# Designing a minibinder against a response regulator receiver domain

The starting design is a 72-residue minibinder that rests its second helix and third strand against a mostly helical face of its target, a response regulator receiver domain-containing protein from Parapedobacter luteus.

Target sequence: MNMSTKKTVVVLEDDVAIGELLEYLLTEENIEVKLFDRAVPFEREMEQLHADLYLLDIMLPDGDGYEICCKLRKREKTSHTPILLISAHFENIQNGCNAEGFIKKPFHIDELMNHVKRQLQ

Starting binder sequence: QQQEEELAAYILALLKANHPILLRKFARLAGGSPDEITVESFDPETKIATIKAKDQTLKLKLDANGKFKVAQ

In silico complex, binder last:
């Protein structure tokens, strides 16, 4: 018997304020959030994580969220999981990894929430 | 306009009473303090409030118990 399925959003974002508000808002909607503020710890766990959506900041102190997107697309387990990318700089972004969307910084938190909820439908 | 300001003040008071953690986190995201949060609008038919801090907005729906949840 399967119980209510709780969706999981995995967030890779080094700005603590964005991550914490997003976690608070999504938890109120019965959505689980797993936060990572660095790319290396995320990559250590990504093989074992379950996610219904990845939210990845491209510019990270220790990595590149676009490259992580491409890695997720190459894995059978994660290749079809929706990915949203966040970036302050769009001029060098390539669409080779087929992310479901791009969110430009600075953004309104409402816009981010709308994107997340649309992908979890 | 006077009625709109009174309603906004009432909605803000409900938010402060029932959701202090949300307001603190929203203000931090915006780079300000909770004292800077305003209710930009409230629609009594849909029960949707838009709160604002600096250049950030968040839409919240008021329920029958005086609590708010993220709108749509």
């Amino acid at each position: 018997m399967n119980m209510s399925t709780k969706k999981t959003v995995v967030v890779l974002e080094d700005d603590v304020a964005i991550g914490e508000l997003l976690e608070y808002l999504l938890t109120e909607e019965n959505i689980e959030v797993k936060l990572f503020d660095r790319a290396v710890p995320f990559e250590r766990e990504m093989e074992q994580l379950h996610a219904d959506l990845y939210l990845l900041d491209i510019m990270l102190p220790d990595g590149d969220g676009y490259e992580i997107c491409c890695k997720l697309r190459k894995r059978e387990k994660t290749s079809h999981t929706p990915i949203l990318l966040i970036s302050a700089h769009f001029e060098n972004i390539q669409n080779g990894c087929n992310a479901e969307g791009f969110i430009k910084k600075p953004f309104h938190i409402d816009e981010l929430m709308n994107h997340v909820k649309r992908q979890l439908q | 306009q006077q009625q709109e300001e009174e309603l906004a003040a009432y909605i803000l008071a409900l938010l402060k009473a029932n959701h202090p953690i949300l307001l603190r986190k929203f203000a931090r995201l915006a780079g300000g303090s909770p004292d800077e949060i305003t209710v930009e609008s409230f629609d009594p038919e849909t029960k949707i409030a838009t709160i604002k801090a600096k250049d950030q907005t968040l839409k919240l729906k008021l329920d029958a118990n005086g609590k708010f949840k993220v709108a749509q």

On the binder's helix, Ile21, Leu22 and Lys25 lie against target Tyr24, while Lys25 and Arg28 form salt bridges with target Glu20. Binder Leu29 sits among target Ala17, Ile18, Leu21 and Ile109. Binder residues 55 to 59 hydrogen-bond along target Phe107 to Asp110, with Leu58 touching target Leu25 and Ile109. All structures and outcomes here are computed, not measured.

Each mutant is made from the best design so far, called the parent, and compared with it.

1. What does R28Y/L29Q/L58I do? It is predicted to impair binding, and the mutant cannot be placed reliably on the target. Binder Arg28 gives up the charge that pairs with target Glu20, and a polar glutamine replaces Leu29 at a hydrophobic patch. Either could matter, as could the reshaped strand side chain at 58.

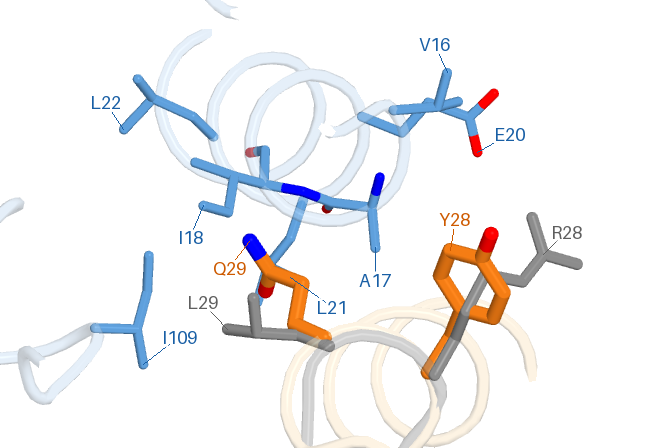
L29Q and R28Y on the parent's pose, with old side chains gray, new ones orange and target residues, including Ala17, Glu20 and Ile109, blue. Here and below, any dashes link polar atoms that lie close in one sampled model; the text goes by what most predictions agree on, which may be fewer bonds.

2. How does L22M/L58R/A71L fare? The set is predicted to be harmful, with no dependable pose. In the parent, Leu22 meets target Tyr24 and Ala71 only grazes target Lys117. A plausible cost is putting charged arginine where binder Leu58 covers the nonpolar target Leu25 and Ile109.

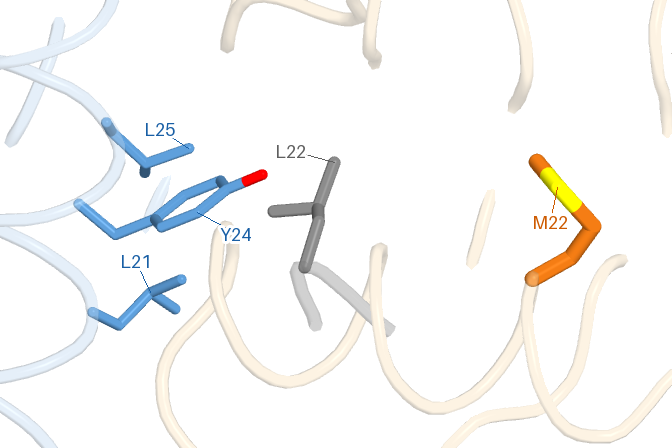
L22M on the parent's pose, beside target Leu21, Tyr24 and Leu25.

3. What follows from L29D/A71T/Q72I? Predicted binding suffers, and no clear pose emerges. The binder's last two residues make little contact in the parent, so suspicion falls on Asp29, whose charge would be costly to bury against target Ile18, Leu21 and Ile109.

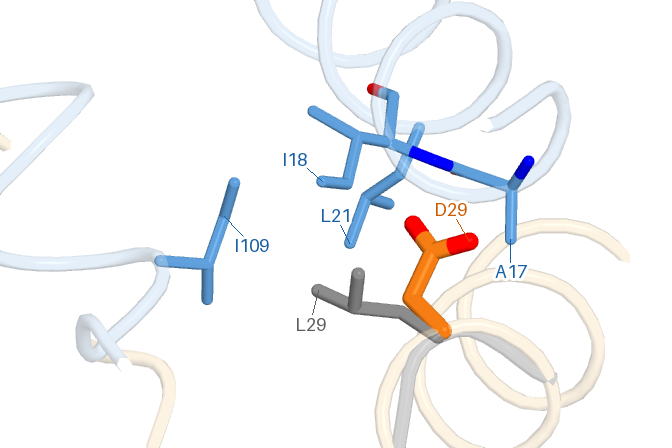
L29D on the parent's pose, among target Ala17, Ile18, Leu21 and Ile109.

4. Does D55E/L58E/A71V help? It is predicted to be harmful, leaving the binder's placement uncertain. The parent's Asp55 bonds to target His108 through its backbone, which glutamate could also do. Binder Glu58 seems the likelier problem, bringing a negative charge to a hydrophobic spot beside target Asp110.

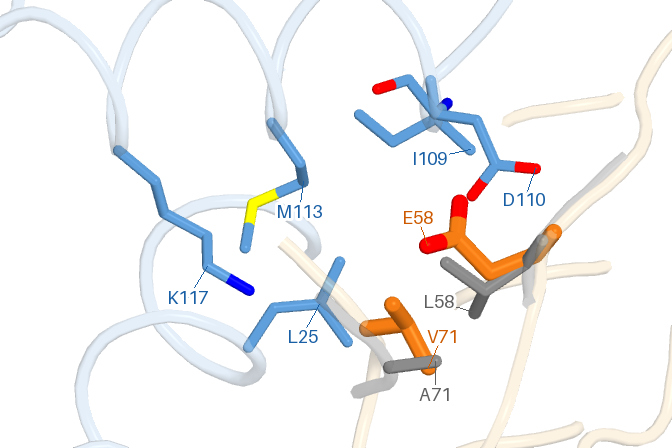
L58E and A71V on the parent's pose, near target Leu25, Ile109, Asp110 and Lys117.

5. What about I21M/L22F/L58F? These mutations are predicted to impair binding. The helix positions facing target Tyr24 and the strand position facing target Leu25 and Ile109 all stay hydrophobic. The new shapes may fit poorly, but there is no trustworthy pose to confirm this.

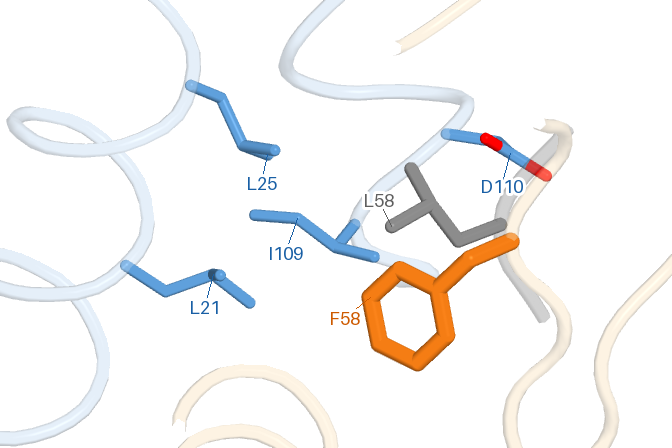
L58F on the parent's pose, with target Leu21, Leu25, Ile109 and Asp110.

6. How does K25E/L29Y/K59R compare? It is predicted to be harmful, and its pose is unresolved. Binder Glu25 replaces a salt bridge to target Glu20 with a likely repulsion. That effect cannot be separated from those of the larger ring at 29 or the arginine at strand position 59.

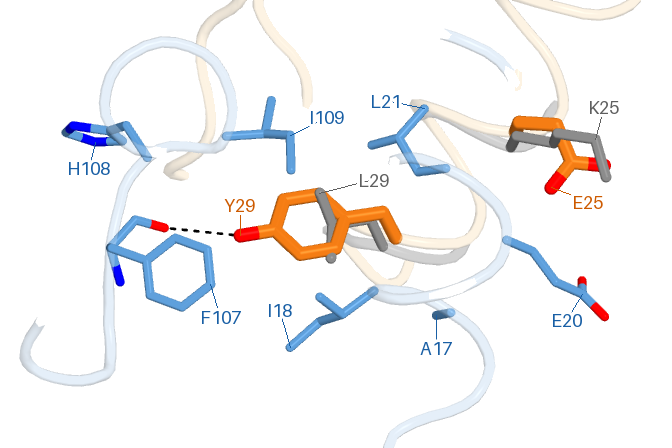
L29Y and K25E near target Ile18, Glu20, Leu21 and Phe107.

7. What happens with K25L/F26L/L29Y? It is predicted to improve binding greatly and becomes the parent. Binder Leu25 trades the salt bridge for packing against target Glu20, Leu21 and Tyr24. Binder Tyr29 keeps contact with target Ile18 and Leu21 and reaches Phe107, hydrogen-bonding to its backbone. Binder Leu26 only brushes target Ile109, where phenylalanine rested, and binder His19 gains a hydrogen bond to target Tyr24. Tyrosine seems to suit a hydrophobic patch edged by exposed backbone. Since mutant 6 also carries it, however, the accompanying mutations evidently matter.

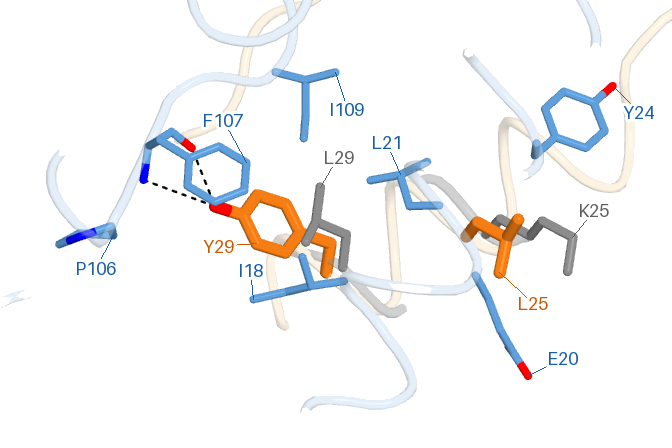
L29Y and K25L near target Ile18, Glu20, Leu21, Tyr24 and Phe107.

8. What is the effect of Y29W/L58R/K59R? The combination is predicted to be very harmful, with no reliable pose. Tryptophan is bulkier than binder Tyr29 and lacks its hydroxyl, the likely partner for the backbone of target Phe107. Arg58, also present in mutant 2, may disturb the binder's strand as well.

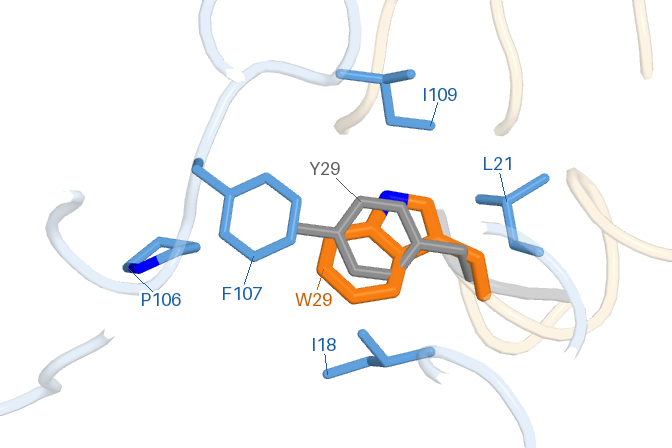
Y29W with target Ile18, Leu21, Pro106, Phe107 and Ile109.

9. Where does I21K/F68W/K69R lead? It is predicted to be helpful, and all three mutations are carried forward. Binder Lys21 lies against target Tyr24 as isoleucine did, presumably using its hydrocarbon stem. Trp68 and Arg69, on the binder's fourth strand, have no lasting target contact. Binder Asp55 gains packing with target His108, and binder Val70 with target Glu28, so the benefit may be indirect.

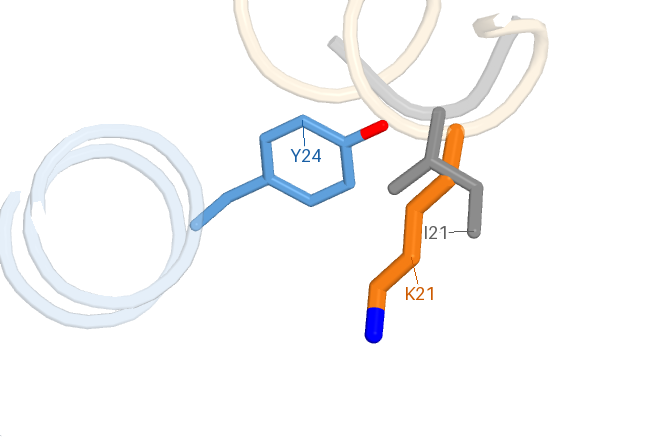
I21K beside target Tyr24.

10. Does Q2P/L15I/S41A make a difference? It is predicted to improve binding, and this mutant becomes the parent. These positions, in the binder's first helix and first strand, make no steady contact with the target before or after. Binder Leu58 regains packing against target Ile109, a contact of the starting design, but the contacts do not explain how the mutations help.

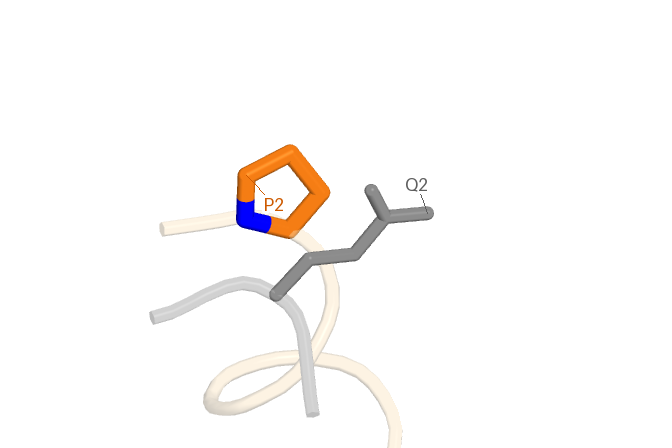
Q2P, with no target residue close enough to draw.

11. How does L25V/L58I/Q72F turn out? It is predicted to impair binding. Binder Val25 keeps the same partners, and the terminal Phe72 settles against target Leu25, Ile109, Asp110 and Met113. However, binder residues 22, 58 and 70 all lose their packing with target Leu25, and binder Thr57 loses its hydrogen bond to target Asp110. The new contacts may come at the expense of more useful ones.

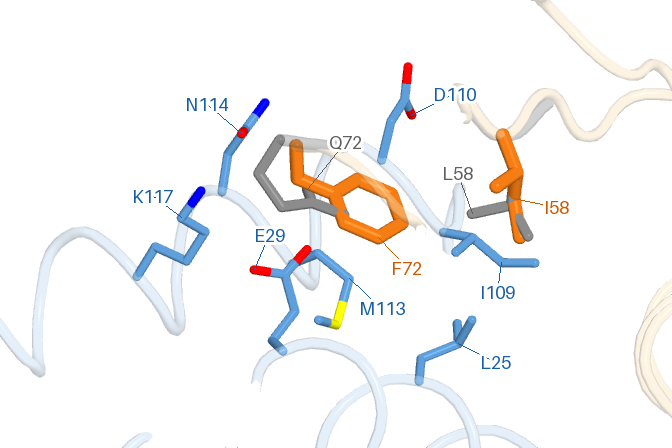
Q72F and L58I near target Leu25, Ile109, Asp110, Met113 and Lys117.

12. What comes of H19D/L25F/Q72E? This set is predicted to be harmful, and the binder adopts a different pose. Binder Asp19 loses histidine's contacts with target Tyr24 and Glu28, perhaps repelled by the latter, while Phe25 keeps leucine's partners. Binder Glu72 forms a salt bridge with target Lys105 but lies near the like charges of target Glu13, Asp14 and Asp57.

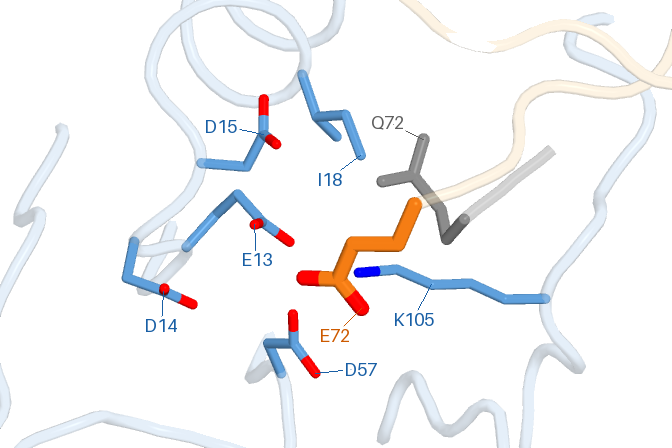
Q72E, with the parent overlaid on the mutant's pose, near target Glu13, Asp14, Asp57 and Lys105.

13. What does K21L/L58H/Q72M bring? It is predicted to be harmless but no better, so the parent stays. Binder Leu21 still meets target Tyr24, binder His58 rests on target His108 and Ile109 and bonds to the latter's backbone, and binder Met72 reaches target Glu29, Met113 and Lys117. These contacts may be offset by the loss of hydrogen bonds from binder Asp55 to target His108 and from binder Gln56 to target Phe107.

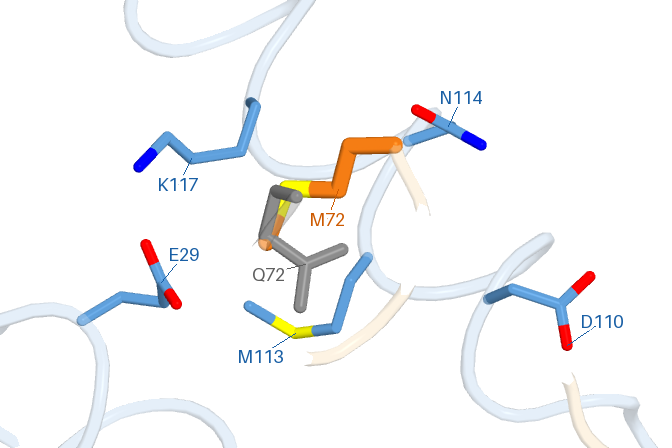
Q72M near target Glu29, Met113 and Lys117.

14. How does D55R/Q56R/L58Y perform? It is predicted to impair binding severely, and no convincing pose is found. In the parent, Asp55 sits against target His108, and Gln56 bonds to the backbone of target Phe107 and Ile109. Three larger side chains probably disrupt this closely fitted stretch, though none can be blamed alone.

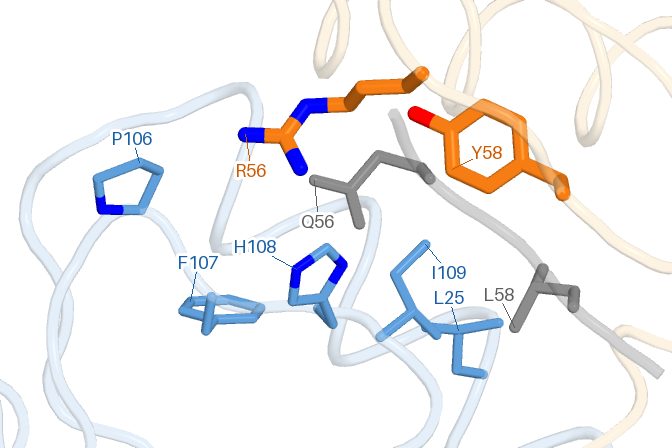
Q56R and L58Y near target Leu25, Phe107, His108 and Ile109.

15. And H19I/R28Y/D55Y? The mutations are predicted to be strongly harmful. Binder Tyr28 hydrogen-bonds to target Asp15 but gives up the salt bridge to Glu20, and binder Tyr55 lies against target Pro106 instead of His108. Target Tyr24 loses its hydrogen bond with binder residue 19 and its packing with binder Lys21 and Leu25. A new salt bridge from binder Arg69 to target Glu28 apparently cannot compensate.

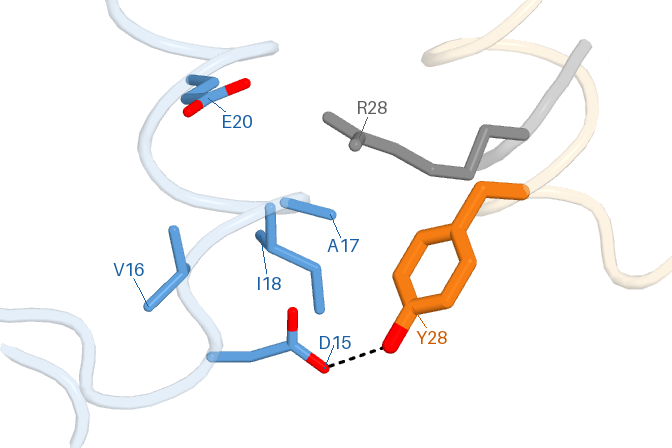
R28Y near target Asp15, Ala17 and Glu20.

16. What results from A9E/K21F/R28N? Binding is predicted to be impaired. Binder Asn28, short and neutral, loses the salt bridge to target Glu20 and scarcely reaches Ala17. Binder Phe21 only skims target Tyr24, and binder Glu9 makes no steady contact. Binder Leu22, Leu58 and Val70 also lose some packing, which suggests a generally looser fit.

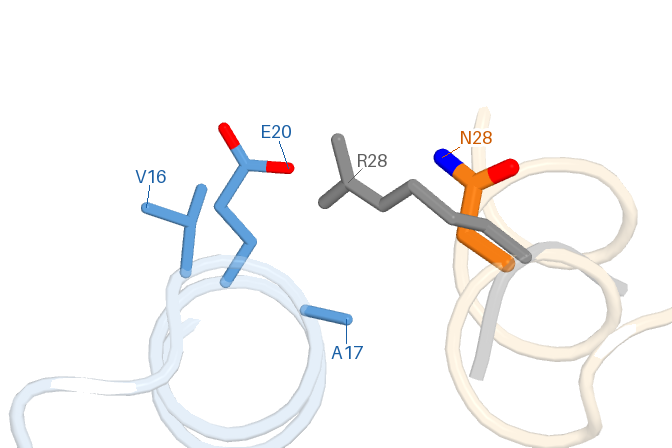
R28N near target Val16, Ala17 and Glu20.

The best design overall is mutant 10, which carries Q2P/L15I/I21K/K25L/F26L/L29Y/S41A/F68W/K69R. It is predicted to bind far better than the starting design, and its interface is modelled with confidence.

Final binder sequence: QPQEEELAAYILALIKANHPKLLRLLARYAGGSPDEITVEAFDPETKIATIKAKDQTLKLKLDANGKWRVAQ

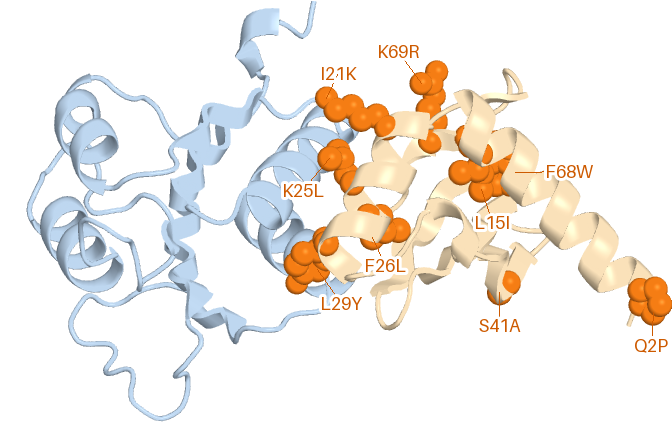
The final complex, with the target pale blue, the binder pale orange and side chains that differ from the start as orange spheres.

The predictions favor a binder helix that covers the target's hydrophobic surface and makes polar bonds at its edges. Tyrosine at binder position 29 spans target Ile18 and Leu21 and bonds to the Phe107 backbone, in combination with leucines at binder positions 25 and 26. Binder His19, Lys21, Leu22 and Leu25 surround target Tyr24, and binder Arg28 supplies a long, positive side chain for target Glu20.

Along the binder's third strand and the loop before it, the predictions favor keeping Asp55, Gln56 and Thr57 for hydrogen bonds to target residues 107 to 110. Aliphatic side chains at binder positions 58 and 70 cover target Leu25, although histidine at 58 is tolerated in one combination. Because every mutant carries several mutations, advice on single positions remains an inference. With that caution, the predictions argue against charge at binder position 58, acidic residues at 19, 25 or 29, removal of Arg28, bulky replacements at 55 and 56, and extra contacts at the binder's tail that cost hydrogen bonds along the strand.